Interviewer: How does a binder grip a site where greasy side chains lie among acidic ones, beside a strand with backbone groups available for hydrogen bonding? The target is a leucine-rich repeat protein from Jannaschia aquimarina.

Target sequence: MATYRQMTNPIQRELEWARQLDQSEKLERERRISEERAPETGARTEALRRINEAQSSNAQRIDLSGLRIDRIPSEIADLKRVLTVDLSGTQVKDLAPIAGMKALRSLNLRDTPVADLTPLADLHDLELLSLDGTSVLDITDIKI

Starting minibinder: QKKKYLEIVLPPNEKIEDNLDDIVEKFAEKGYLLLFRFSGNTITIFIFPEDQEDYFEKFVKEMEKNKSKDDRIDIVIRRKR

Modelled complex:
């Protein structure tokens, strides 16, 4: 039936969805929410896929730009041959996962909420750091 | 084996533009030389260790040679007294 397509139209459907508590509709609402936030369609799953592919191909660059992740997957530290990391347009704040990537030469943090650059203190090979659109207020603590 | 400089890219930033001398002084206290490039919608800061002074001088000359007319380059020489 066409009732399902009608629920993709906006505003009253949101009210109906939020208020309706019949058991069958509760199950359908939980399914829809799960699909909208599902890890397999989510940004973290895609980030892990790209990291695994970069590791398998011995890539020198990992591009996670535009992914709506708020944490860098810790698996990124396994990328021993990567020289360039692009995190632009993501929602990451904590750079701890890349602190051990000592070979890193280029890091793009454009349009992220990063403010603390302390994890970068030991990245002595770093040659390019893009901070436009970040919350960084003080660059004087960076060491090269 | 030793890198020559770090390049930092920032948006237009009143705090940086209004406080260049303070930023340069803080980096000079740590042993660094700074070159600022203001181009369109970006500020680029090049940070060189002070033991790379010869390379810094060549880099500055190359930047001045290649800048467009709309670019502003502020070369802030660390005090060498």
């Amino acid at each position: 039936m066409a009732t399902y397509r009608q629920m993709t139209n906006p505003i009253q459907r949101e009210l109906e969805w939020a208020r309706q508590l019949d058991q069958s509709e509760k199950l359908e609402r939980e399914r829809r929410i799960s699909e909208e936030r599902a890890p397999e369609t989510g940004a973290r799953t895609e980030a892990l896929r790209r990291i695994n592919e970069a590791q398998s191909s011995n890539a020198q660059r990992i591009d996670l730009s535009g992914l709506r992740i708020d944490r860098i997957p810790s698996e990124i530290a396994d990328l021993k041959r990567v020289l360039t990391v692009d995190l632009s347009g993501t929602q990451v704040k904590d750079l701890a996962p890349i602190a051990g990537m000592k070979a890193l030469r280029s890091l793009n943090l454009r349009d992220t909420p990063v403010a603390d650059l302390t994890p970068l203190a030991d990245l002595h090979d770093l040659e390019l750091l893009s901070l436009d659109g970040t919350s960084v207020l003080d660059i004087t603590d960076i060491k090269i | 084996q030793k890198k020559k400089y770090l390049e930092i890219v920032l948006p237009p930033n009143e705090k940086i533009e209004d406080n260049l001398d303070d930023i340069v002084e803080k980096f000079a206290e740590k042993g660094y030389l700074l070159l600022f490039r203001f181009s369109g919608n970006t500020i680029t800061i090049f940070i060189f260790p002070e033991d790379q002074e010869d390379y810094f001088e060549k880099f500055v000359k190359e930047m001045e040679k290649n800048k467009s007319k709309d670019d502003r380059i502020d070369i802030v020489i660390r005090r060498k007294r």

Designer: The starting binder pairs its first strand with the target's, while a helix and loops cover nearby hydrophobic residues. All structures and binding effects here are predictions, not experimental findings.

Interviewer: The first trial is Ile77Lys, in a binder loop with no steady target contact. What happens?

Designer: It is predicted to be tolerated, but isn't kept. The pose shifts, and lysine finds no lasting partner either.

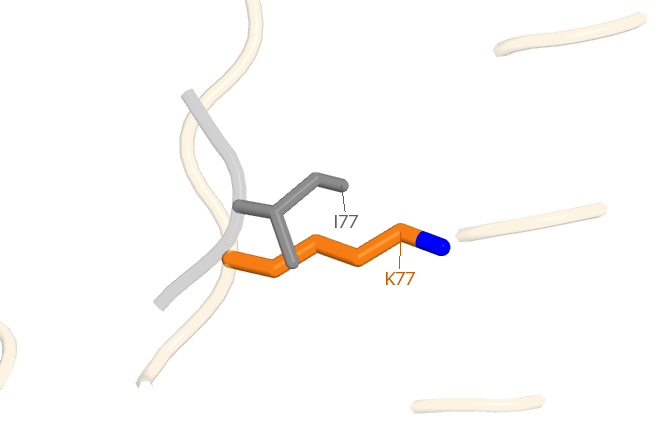
Ile77Lys, with no target residue near enough to draw; close-ups show old side chains gray, new ones orange and target residues blue. Dashes in these pictures mark polar contacts in a single prediction; the text counts only contacts that most of the models share.

Interviewer: What about Ile8Trp/Pro49Ile? The binder's Ile8 rests against target Leu131 and Ile139, and its Pro49 against target Ile144.

Designer: The modelled interface deteriorates, and no reliable pose emerges. Tryptophan may be too bulky, but either replacement could be responsible.

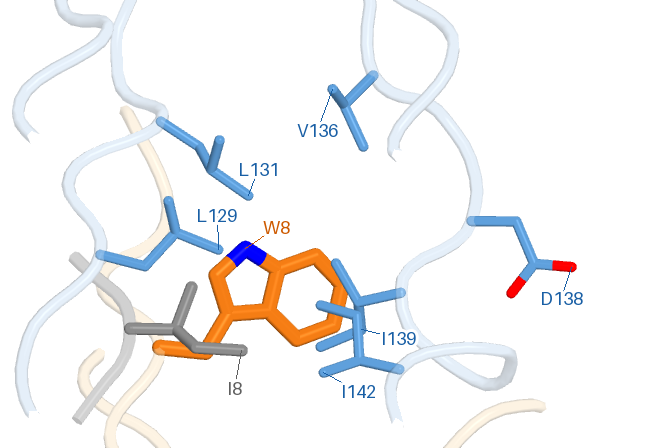
Ile8Trp beside target Leu129, Leu131 and Ile139.

Interviewer: And Ile8Asp alone, against those same two target residues?

Designer: A large predicted loss, with the binder's placement uncertain. Burying a charge among hydrocarbons is costly, so this position probably needs a nonpolar side chain that fits.

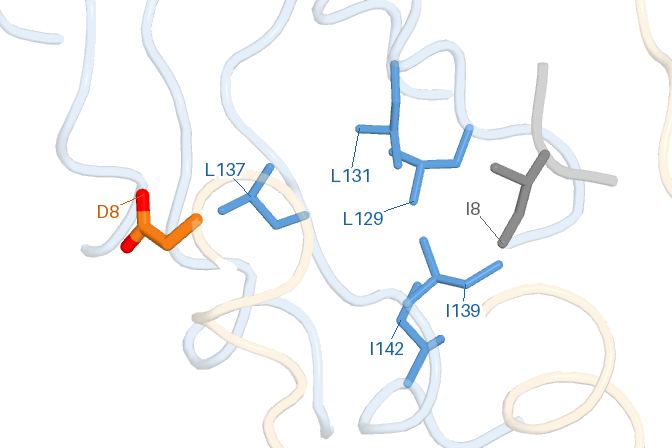
Ile8Asp with target Leu129, Leu131 and Ile139.

Interviewer: Next is Gln1Asn/Leu10Tyr/Pro49Ile. Gln1 grazes target Asp125, Leu10 touches target Leu131, and Pro49 meets target Ile144.

Designer: That comes out behind in the prediction, without a dependable pose. Pro49Ile has now appeared in two losses, though never alone, so its role is unresolved.

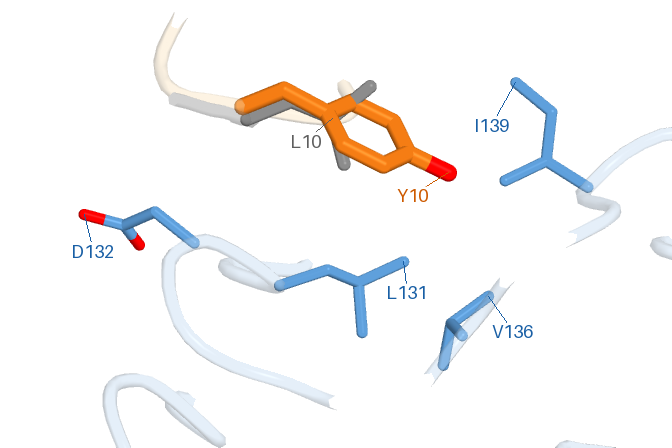
Leu10Tyr near target Leu131, Asp132 and Val136.

Interviewer: The binder's Leu6, on the pairing strand, contacts target Leu126, Glu127 and Ile144. What does Leu6Ile do?

Designer: The modelled interaction gets weaker, and the pose becomes uncertain. Isoleucine is just as greasy but branches nearer the backbone, which suggests that shape matters here.

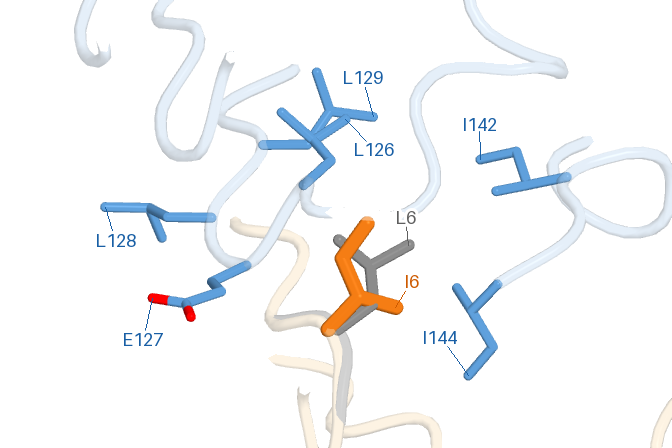
Leu6Ile among target Leu126, Glu127 and Ile144.

Interviewer: Take Leu6Ala/Leu10Ala/Lys30Arg. Besides the two leucine contacts, this involves Lys30's hydrogen bond to the backbone of target Thr140.

Designer: It is predicted to be damaging, with no convincing placement. Trimming both leucines plausibly removes useful packing, and arginine's effect can't be separated out.

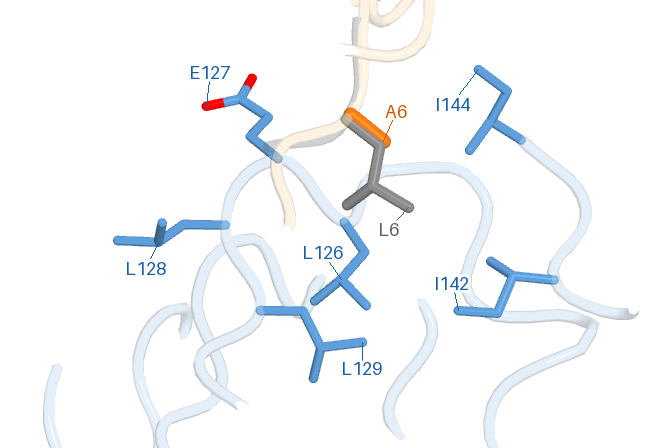
Leu6Ala facing target Leu126, Leu129 and Ile144.

Interviewer: How about Val9Ile/Ile16Met? Val9 makes backbone hydrogen bonds with target Leu129, Leu131 and Asp132 and touches target Ser130. Ile16, in the helix, has no steady contact.

Designer: The modelled interface improves greatly, and this becomes the parent sequence. In a shifted pose, Ile9 keeps the bonds to target Leu129 and Leu131 and lies against Ser130 and Asp132, while Met16 reaches target Leu137. The binder's Ile8 picks up target Leu129, and its Leu10 moves from target Leu131 to Ile139. Broader nonpolar coverage is a likely reason, though neither replacement can be credited alone.

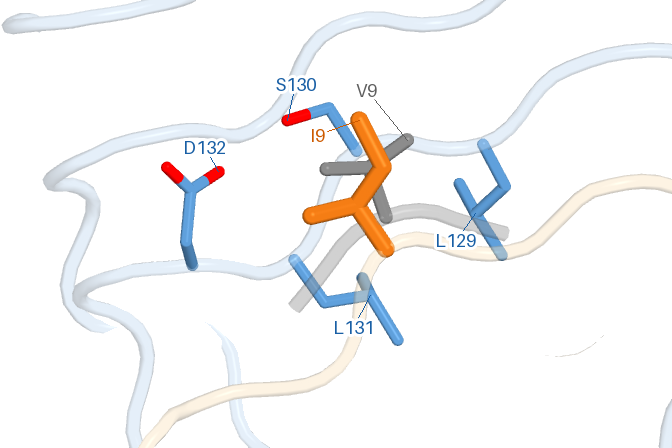
Val9Ile along target Leu129, Ser130, Leu131 and Asp132.

Interviewer: On that parent sequence comes Asp18Ser/Ile23Leu/Asn41Phe. Of these, only Ile23 steadily touches the target, at Ile139.

Designer: It comes out far behind in the prediction. Leu23 still meets target Ile139, and the other two remain unengaged. As the pose shifts, the binder's Ile9 loses target Ser130, and its Pro11 exchanges target Leu131 and Val136 for Asp132. That may partly undo the improved fit, but the cause isn't isolated.

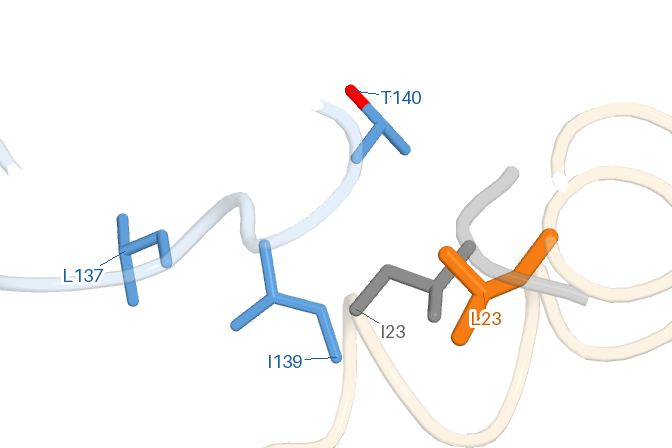
Ile23Leu near target Leu137, Ile139 and Thr140.

Interviewer: The binder's Glu7 pairs through its backbone with target Glu127 and Leu129, and leans on target Leu128. How does Glu7Leu fare?

Designer: A predicted loss. Leucine keeps those contacts and adds target Ala18. The binder shifts, gaining contacts with target Ile11 and Glu14 while giving up some with Leu126 and Val136. These changes don't clearly explain the result.

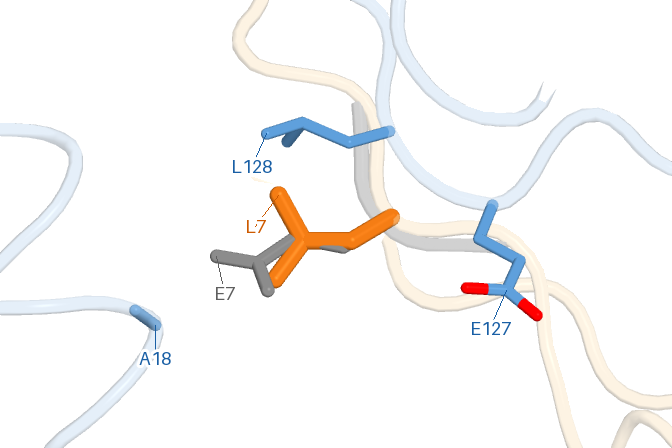
Glu7Leu with target Ala18, Glu127 and Leu128.

Interviewer: And Tyr5Arg, where tyrosine only brushes target Leu126 and Glu127?

Designer: It is predicted to be advantageous and joins the parent sequence. Arginine itself just skims those residues and target Ile144. However, the binder's Lys4 takes over from Lys3 in bonding to the backbone of target His124, and also touches target Ile144. The benefit may come from that rearrangement, or from positive charge near an acidic stretch.

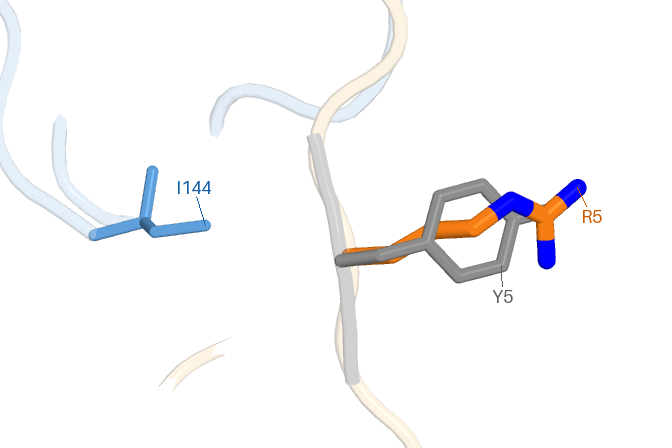
Tyr5Arg near target Ile144.

Interviewer: What of Gln1Ser? The binder's first residue now has no lasting target contact.

Designer: The modelled interaction gets weaker. Serine makes none either, but the pose moves: Lys3 reclaims target His124, Lys4 loses its contacts, and Leu6 leaves target Leu128. The effect seems indirect, reversing the preceding rearrangement.

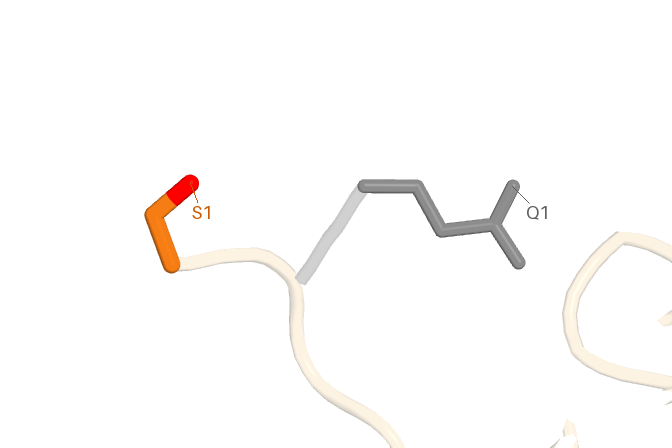
Gln1Ser, with no target residue within drawing range.

Interviewer: Lys26Glu reverses a charge on the binder's helix, where it touches target Thr140. Does that matter?

Designer: The prediction is essentially unchanged, so the parent sequence stays. Glutamate keeps the contact and adds a hydrogen bond to that threonine, whose neutral hydroxyl probably accommodates either charge.

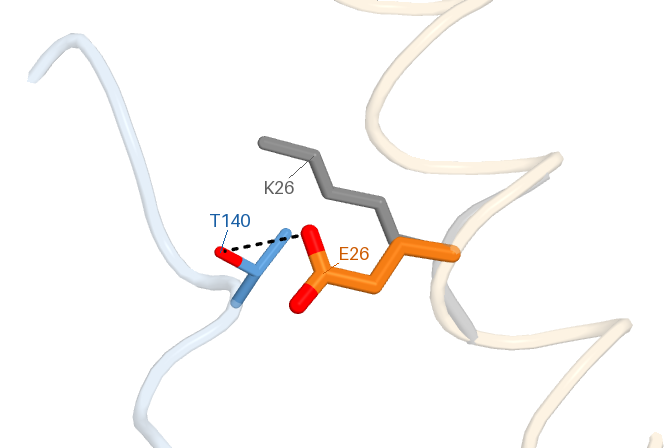
Lys26Glu beside target Thr140.

Interviewer: Consider Leu6Asp/Lys30Arg/Tyr32Phe. Leu6 now contacts target Leu126, Glu127, Leu128 and Ile144, and Lys30 bonds to target Thr140. Tyr32 lies against target Ile144 and hydrogen-bonds to its backbone.

Designer: The modelled interface deteriorates sharply, leaving no trustworthy pose. Aspartate brings charge into a greasy spot, and phenylalanine lacks tyrosine's hydroxyl. Either could hurt, and the three effects can't be untangled.

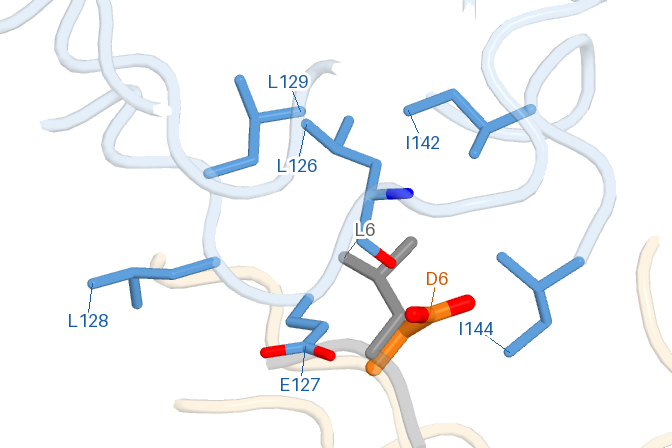
Leu6Asp among target Leu126, Glu127, Leu128 and Ile144.

Interviewer: What about Asp22Arg, at a helix position without steady target contact?

Designer: It is predicted to be tolerated, with no clear gain, and isn't carried forward. Arginine forms a salt bridge with target Asp138, but such pairs often contribute little when water competes for both charges.

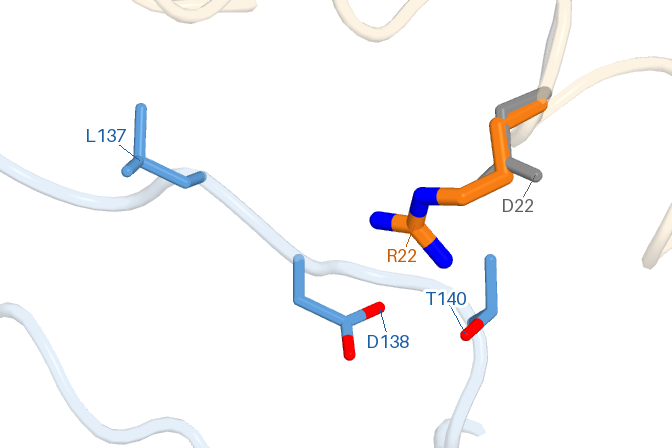
Asp22Arg near target Leu137, Asp138 and Thr140.

Interviewer: Now Lys26Glu/Lys30Arg/Thr42Val. Both lysines contact target Thr140, while Thr42 has no regular partner on the target.

Designer: A predicted gain, and all three enter the parent sequence. In a shifted pose, Arg30 bonds to the backbone of both target Thr140 and Ile142. Glu26 still touches that threonine, Val42 stays unengaged, and Met16 adds target Val136. Lys26Glu alone made little difference, so arginine's forked hydrogen-bonding group is a plausible contributor, though Val42 or the combination could matter.

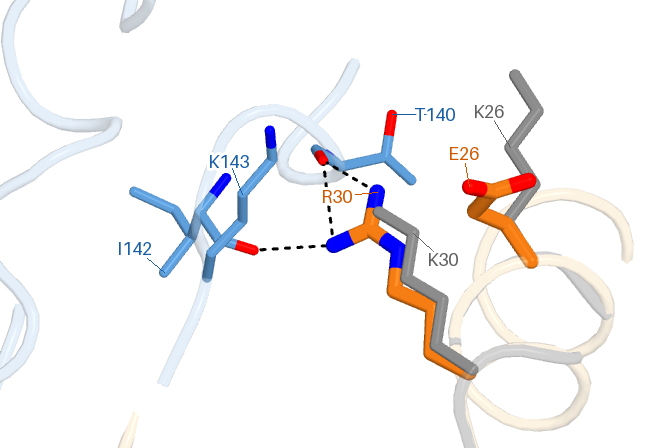
Lys30Arg and Lys26Glu with target Thr140, Ile142 and Lys143.

Interviewer: How does Leu6Gln do, where leucine sits among target Leu126, Glu127, Leu128 and Ile144?

Designer: It is predicted to be severely damaging, and the binder has no well-defined placement. Glutamine is similar in size but polar. Taken with the other variants here, this suggests that both leucine's shape and its hydrophobicity count.

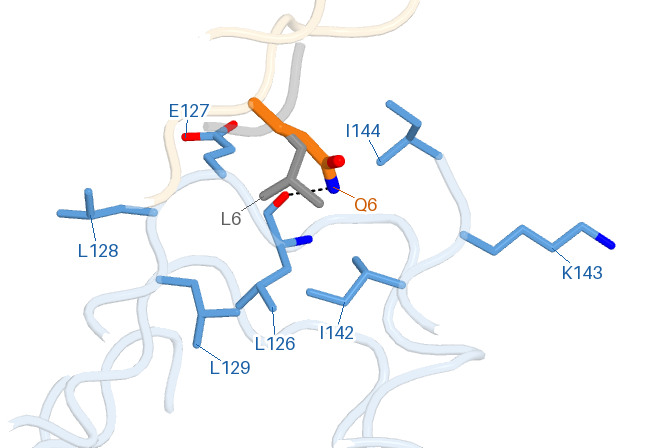
Leu6Gln facing target Leu126, Leu128 and Ile144.

Interviewer: And Tyr32Val/Phe38Asn? Tyr32 has its packing and hydrogen bond with target Ile144, and Phe38 makes no steady target contact.

Designer: The modelled interaction gets much weaker. Valine hardly reaches target Ile144 and loses the bond, while the binder's Leu6 slips off target Leu128 and Ile144. Asn38 remains out of contact, but could disturb the binder's own fold, so both replacements are suspects.

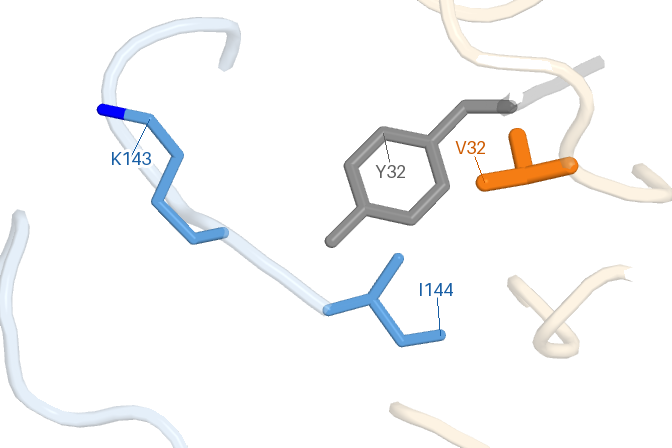
Tyr32Val beside target Lys143 and Ile144.

Interviewer: What happens with Glu7Asp/Phe27Met? Glu7 pairs with the target strand and touches target Leu128, while Phe27 covers target Ile139 and Thr140.

Designer: A large predicted loss. Asp7 keeps the backbone bonds but leaves target Leu128 and sits near the like charge of target Glu14. Met27 contacts target Ile144 instead of phenylalanine's partners. Repulsion and lost packing may both contribute.

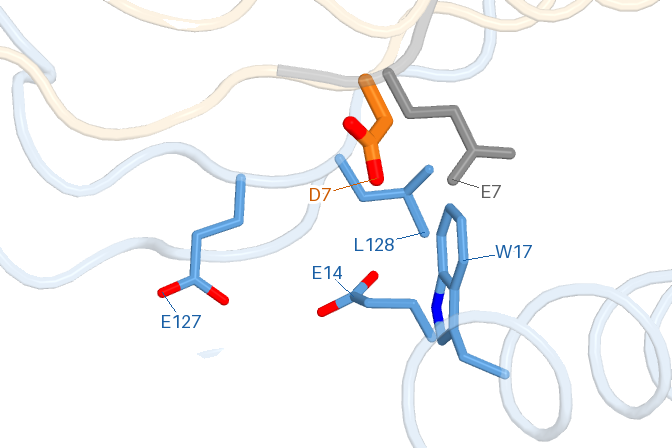
Glu7Asp with target Glu14, Trp17, Glu127 and Leu128.

Interviewer: Which design is best overall?

Designer: The one carrying Tyr5Arg/Val9Ile/Ile16Met/Lys26Glu/Lys30Arg/Thr42Val. It comes out far ahead of the start in the prediction, with a confidently modelled interface.

Final sequence: QKKKRLEIILPPNEKMEDNLDDIVEEFAERGYLLLFRFSGNVITIFIFPEDQEDYFEKFVKEMEKNKSKDDRIDIVIRRKR

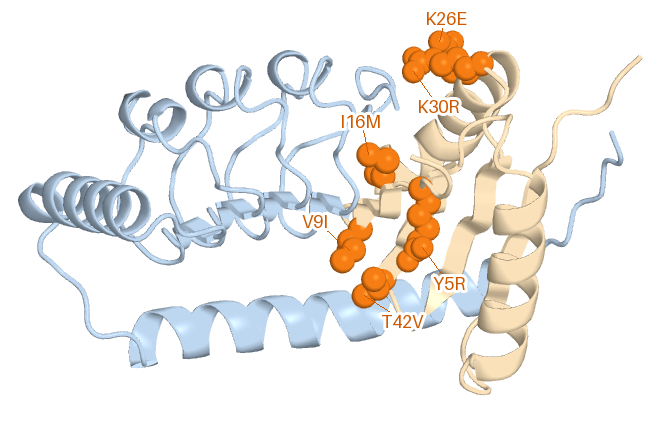
The final complex, target pale blue and binder pale orange, with side chains that differ from the start as orange spheres.

Interviewer: So what does this target want from a binder?

Designer: The predictions favor a strand that pairs with target Glu127, Leu129 and Leu131 through binder positions 7 and 9. Along it, they favor leucine at 6 against target Leu126 and Ile144, glutamate at 7, and isoleucine at 8 against target Leu129 and Leu131.

Ile9 with Met16, and the binder's Ile23 and Phe27, extend nonpolar coverage across target Ser130 to Thr140, although their evidence comes from combined replacements. The same caution applies to Arg30 and Tyr32, which hydrogen-bond to the backbone of the target's tail. Arginine is favored over tyrosine at binder position 5, despite little direct contact.

The predictions argue against charge at 8, polar or differently branched residues at 6, and probably shortening Tyr32. An added salt bridge or hydrophobic contact isn't enough by itself: the favored designs preserve the strand's close fit and build outward from it.